Client: My target is a HotDog ACOT-type domain-containing protein from Xanthomonas campestris, possibly just one domain of it.

Target sequence: MSDSPQTPPPIEARMAEIVFPNHTNHMGTLFGGQALAWMDKAAFLAASRYARRTVVTARSDQVDFKLPIRQGQMVETIARVVSVGRSSIKVEVELIAEDLLSGARELCTRGHFVMIALGDDGKPTSVPALPAA

Starting 66-residue minibinder: MILEVEVDTFAEALRVMRALFNDFPPELLGDSNDPGGTVDITIEPIRRSDGRYTVRLTVRARRRRR

Structure prediction before any mutation:
């Protein structure tokens, strides 16, 4: 067994977006589908960098819409690898809205995305074991 | 809700799985911030008997509070 830190693969990806009117309904609130697309992209980045393989999304679990996100806010999407199976990578993703003028930040959405790593033949392939934190 | 996309090859199916949310009509899930709700999503490639593929997105939304 090893107590020393390993040089781990990257486990986190962050993205930032500005919420423009075309991302929102008539009330200026971000569409759920757009939020999911941003979360999926961040999960893809985190899982891709972790596995250094092509990845695809197989499912998302318990995407929890907690607070509204409105046009004009910045959304930071933070994706983090939290567990792995043989070829699967579970990524926790959060959307954090920030008011650009005040700097106030709120956790608005959290969910999990299960990504599957694929080999060059397009079939599931093994991924590195997740080291201790 | 179910959204299905048909493609000819497995490589096309993989490409669609990676991009499916970008083709997803954004208003079908309502607001991203519909408080009291959670969403479970499954994306799966289904090989058809004719050798083509259906990529199926299944969305289940639940209200958390009443």

What is the site like?

Consultant: It spans target strands, including V55 to F65, and nearby helices and loops. Every structure and binding effect we discuss is computed rather than measured. The starting binder has no reliable placement. Each candidate makes substitutions in the template, the best binder so far.

Client: If binder substitutions F24L, in a loop, and T42S, in strand 2, are the only differences, does binding stay the same?

Consultant: No, predicted binding increases, and this becomes the template. A pose emerges, though L24 has no stable target contact and S42 only grazes target A58 and R59, so contacts don't explain the gain.

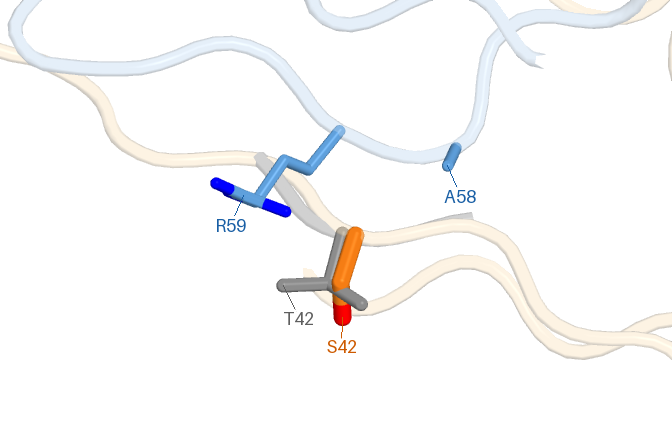
T42S beside target A58 and R59, with the old side chain gray, the new orange and target residues blue. Throughout, dashed lines are the polar contacts of just the one model drawn; the text follows the consensus of the predictions, so the two can differ.

Client: In helix 1, L14 rests on target L118, and R18 on target F44. Should I order L14Y with R18Q?

Consultant: No, predicted binding drops. The candidate has no dependable pose, and either substitution could be responsible.

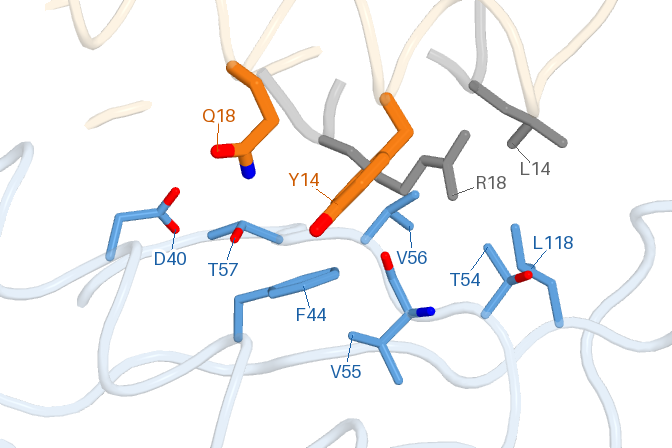
L14Y and R18Q overlaid on the earlier pose, near target F44 and L118.

Client: Helix residue F10 meets target G122, and loop residue P25 brushes target G33. How would you classify F10E with P25Y?

Consultant: Detrimental, by prediction. Placement becomes uncertain, leaving no contacts to interpret.

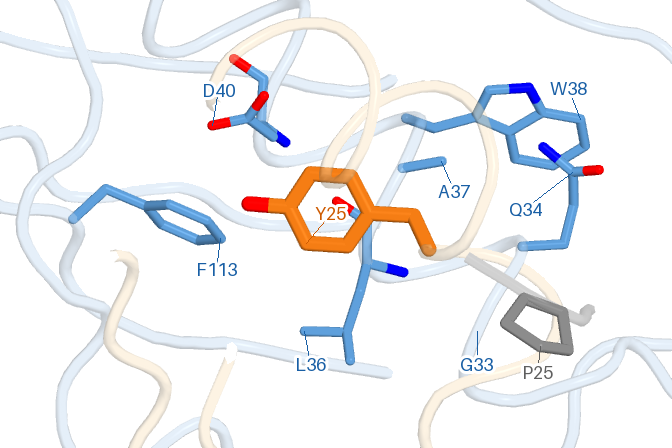
P25Y overlaid on the earlier pose, near target G33 and L36.

Client: Is L14Y with P25Y, changing the contacts with target L118 and G33, harmful or helpful?

Consultant: Harmful, as modelled, again without a clear pose. The two effects can't be separated.

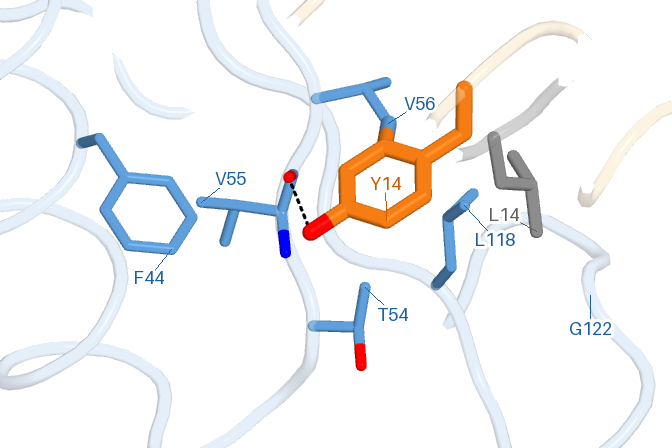
L14Y near target V56 and L118.

Client: R18 touches target F44, and strand residue T38 touches target D64. Does R18I with T38K strengthen or weaken binding?

Consultant: It is predicted to weaken it greatly. No convincing pose remains, so the cause is unclear.

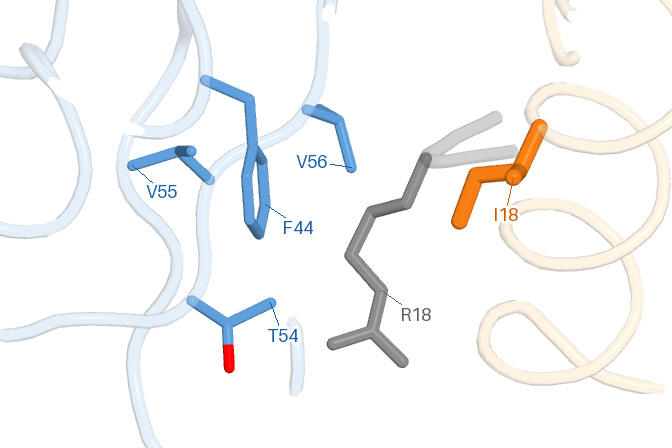
R18I overlaid on the earlier pose, near target F44 and V56.

Client: L14 contacts target L118, while strand residue I43 pairs backbones with target A58. Would L14I with I43L leave binding unchanged?

Consultant: No, computed binding decreases, and the pose becomes unreliable. Both substitutions preserve hydrophobicity, so shape may matter at one or both positions.

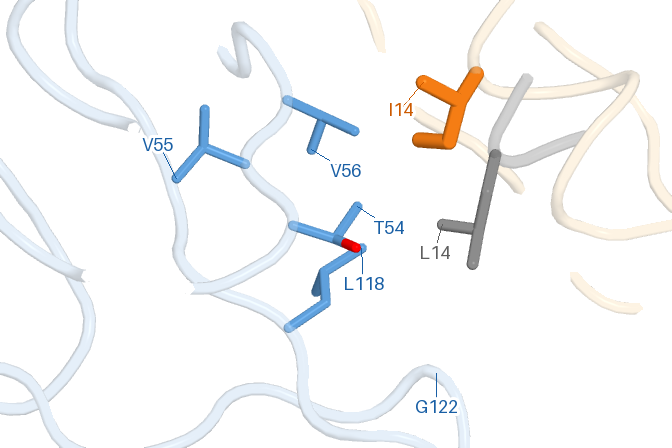
L14I near target L118 and G122.

Client: F10 meets target G122; strand residue I41 touches target L36 and hydrogen-bonds to target S60. Is F10S with I41V worth ordering?

Consultant: No, it is expected to bind worse. It finds no settled position, perhaps because smaller side chains bury less surface.

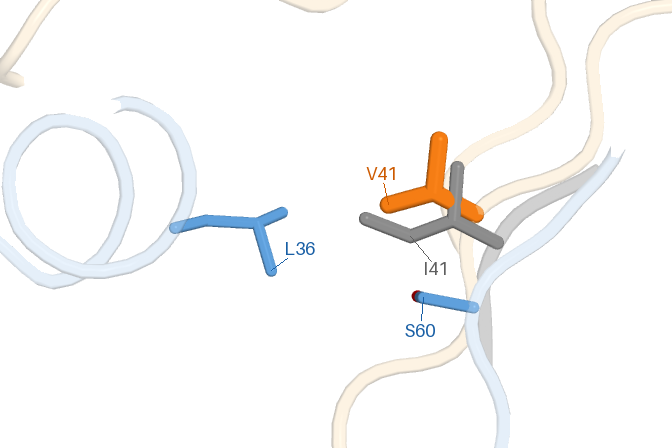
I41V beside target L36 and S60.

Client: How do you rate F10E with L14Y, replacing the helix residues against target G122 and L118?

Consultant: Strongly enhancing in the prediction, making it the template. E10 lies against target K123, and Y14 spans target L118 and P124. Binder A11 and M17 gain contacts, while D31, N33 and I41 lose some. The larger ring may cover the target loop better, with glutamate suiting the nearby lysine. Both substitutions lose with other partners, so context seems important.

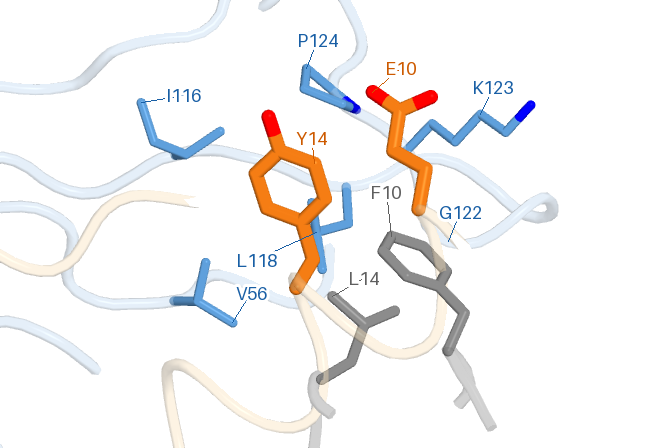
F10E and L14Y near target L118, K123 and P124.

Client: In the binder's loop, P25 skims target G33, and L29 contacts target G32 and L36. Does P25Y with L29I help or harm?

Consultant: It harms predicted binding. Y25 reaches target L36 and A37, and I29 keeps only target L36. Binder P26 loses its backbone hydrogen bond to target G33, which, with other lost contacts, may outweigh the new packing.

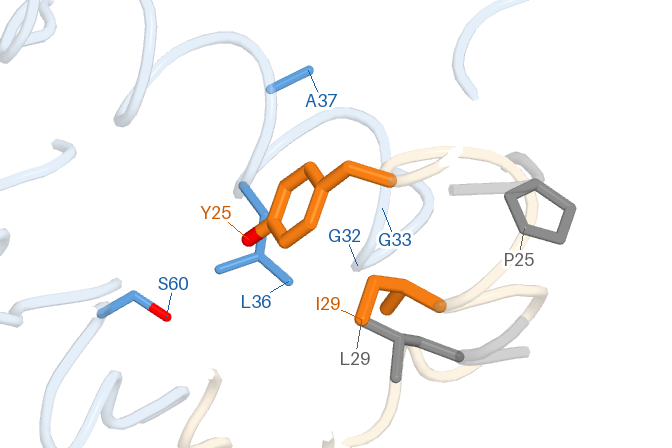
P25Y and L29I near target G33, L36 and A37, with the old binder overlaid on the new pose.

Client: On strand 2, G37 pairs with target F65. Binder D40 hydrogen-bonds to target Q62's backbone, close to the like charge of target D61. Does G37D with D40T strengthen binding?

Consultant: It is predicted to weaken it. Both bonds survive, though binder P26 loses target F31. Removing one acid while adding another may cancel any benefit, but the contacts give no clear explanation.

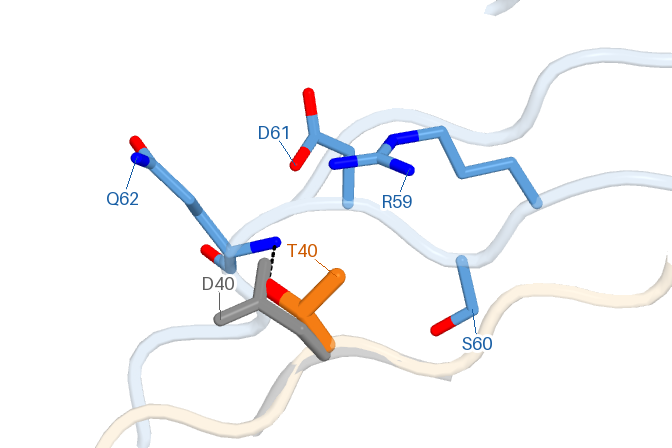
D40T beside target D61 and Q62.

Client: E10 touches target K123; strand residue V39 pairs with target V63 and leans on target F65. Is binding unchanged by E10Q with V39L?

Consultant: No, predicted binding falls sharply. Q10 keeps its contact, and L39 adds target L36 and a backbone bond to target Q62. The lost charge or extra bulk might be responsible.

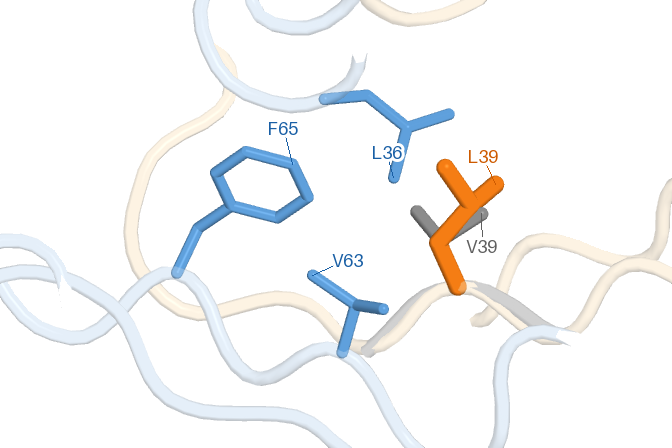
V39L among target L36, V63 and F65.

Client: R18 lies against target F44 and V56, while S42 grazes target A58 and R59. If I order R18Q with S42V, should I expect better or worse?

Consultant: Better; predicted binding improves, and this becomes the template. Q18 keeps target V56 and hydrogen-bonds to target D40 and T57. V42 remains peripheral, and binder I43 gains packing against target A58. The new bonds may help, as may valine's preference for strands. R18Q loses alongside L14Y on an earlier template, so any benefit appears conditional.

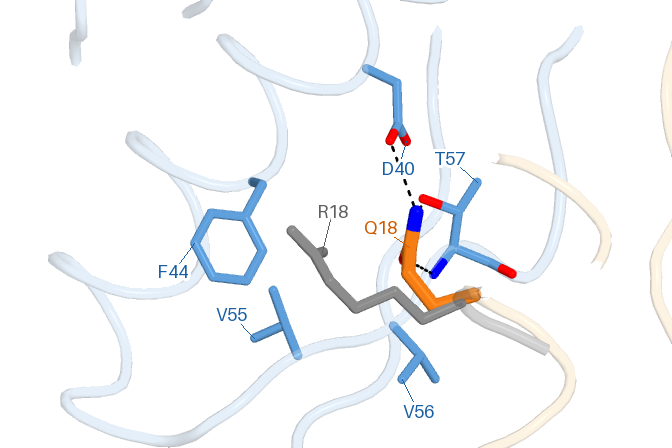
R18Q near target D40, V56 and T57.

Client: P25 brushes target G33, and I43 both pairs with and rests on target A58. How would you classify P25Y with I43V?

Consultant: Detrimental, as computed. Y25 gains packing and a hydrogen bond to target D40, but binder P26 loses its bond and F21 shifts off target D40 and F113. V43 retains only backbone pairing. Tyrosine may be displacing its neighbours.

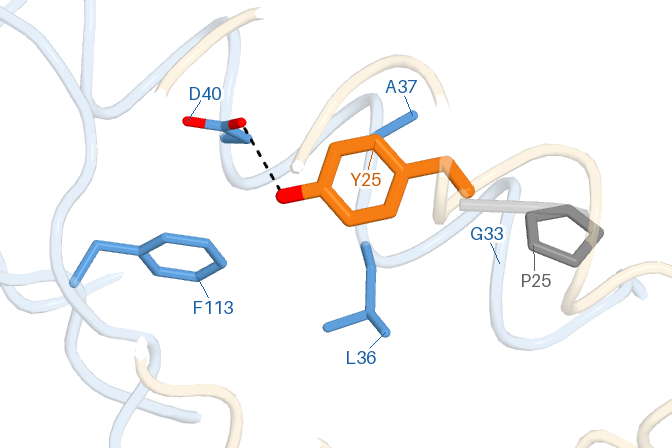
P25Y near target L36, D40 and F113.

Client: Helix residue D23 has no lasting target contact. Is D23E helpful or harmful with P25Y, beside target G33?

Consultant: Harmful to modelled binding. E23 stays unengaged, while Y25 reaches target L36, A37 and D40. Binder P26 again loses its bond, and E27 leaves target F31, suggesting that tyrosine distorts the loop.

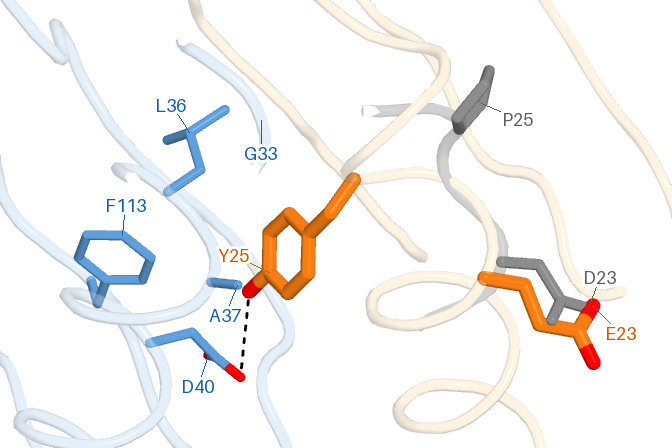
P25Y and D23E with target G33, L36 and D40, the old binder overlaid on the new pose.

Client: L29 now only skims target G32 and L36, and I43 sits on target A58. Does L29N with I43H strengthen or weaken binding?

Consultant: It is predicted to weaken it considerably. N29 disengages, although H43 adds hydrogen bonds to the target backbone at T57 and A58. Those may not repay the loss of hydrophobic side chains.

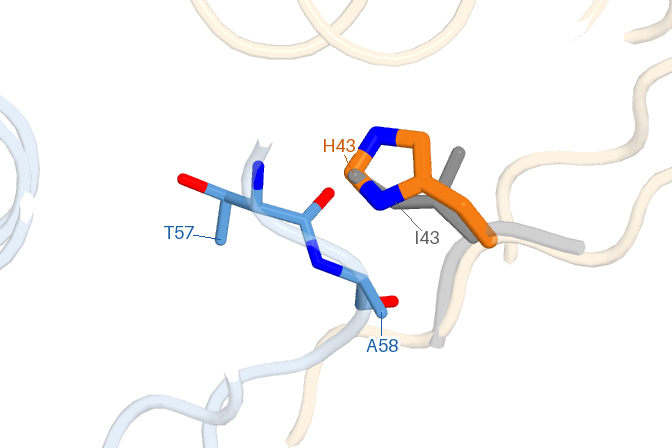
I43H beside target T57 and A58.

Client: P26 bonds to target G33, and V39 contacts target V63 and F65. Would binding hold steady with P26L and V39Y?

Consultant: No, computed binding drops steeply. L26 touches target G33 and Q34 without the backbone bond. Y39 keeps valine's contacts and adds pairing with target Q62, while binder I41 loses a bond to target S60. A looser loop or crowded strand could explain it.

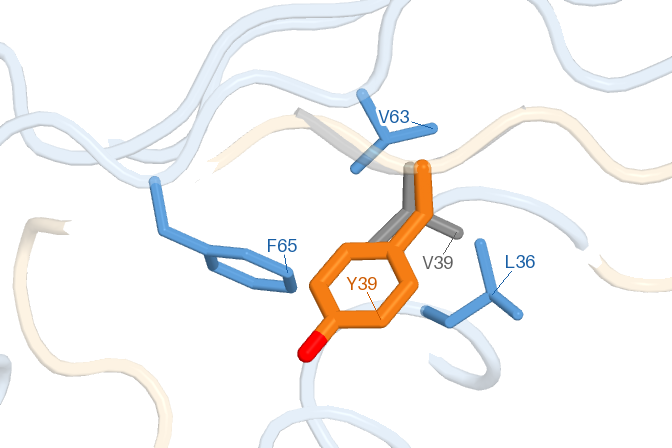
V39Y near target L36, V63 and F65.

Client: V39 leans on target F65, and I43 on target A58. Should I order V39M with I43M?

Consultant: No, predicted binding is far worse. M39 trades target F65 for L36, M43 adds target T57, and binder F21 loses target F113. Backbone pairing persists, so flexible methionines may simply suit this strand less than beta-branched residues.

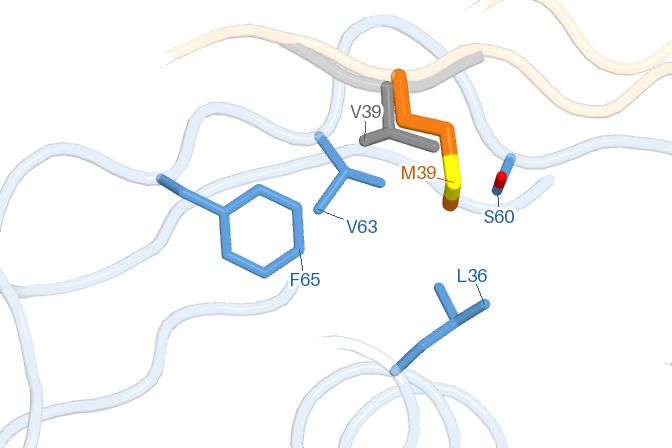
V39M among target L36, V63 and F65.

Client: Which design is best overall?

Consultant: The template carrying F10E, L14Y, R18Q, F24L and T42V, predicted to bind far better than the start, with a confidently modelled interface.

Its sequence: MILEVEVDTEAEAYRVMQALFNDLPPELLGDSNDPGGTVDIVIEPIRRSDGRYTVRLTVRARRRRR

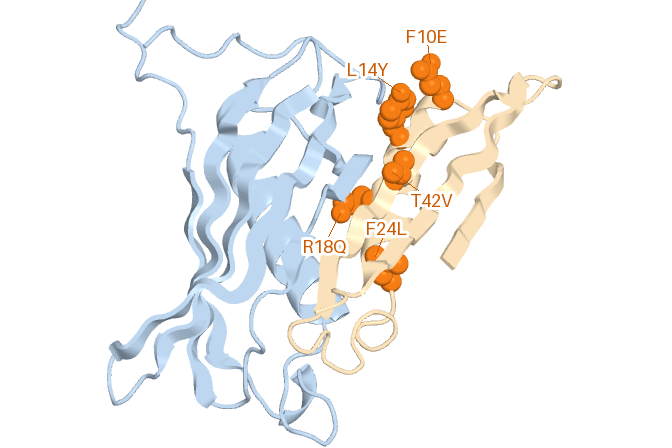
The final complex, with the target pale blue, the binder pale orange and side chains differing from the start as orange spheres.

Client: What does this target want from a binder?

Consultant: The predictions favor a paired strand, with binder G37, V39, I41 and I43 bonding to the backbones of target F65, V63, S60 and A58. They favor keeping the beta-branched V39, I41 and I43. Nearby, binder R64 forms a salt bridge with target D64.

On the helix, they favor an acid at 10 beside target K123, together with tyrosine at 14 over target L118 and P124, and an amide at 18 bonding to target D40 and T57. Binder F21 supplies a ring against target L36 and F113, while loop residue P26 bonds to target G33.

They disfavor tyrosine at binder position 25, larger residues at 39, and replacing L29 or I43, even when contacts are added. Because the substitutions come in pairs, each single-position preference remains an inference.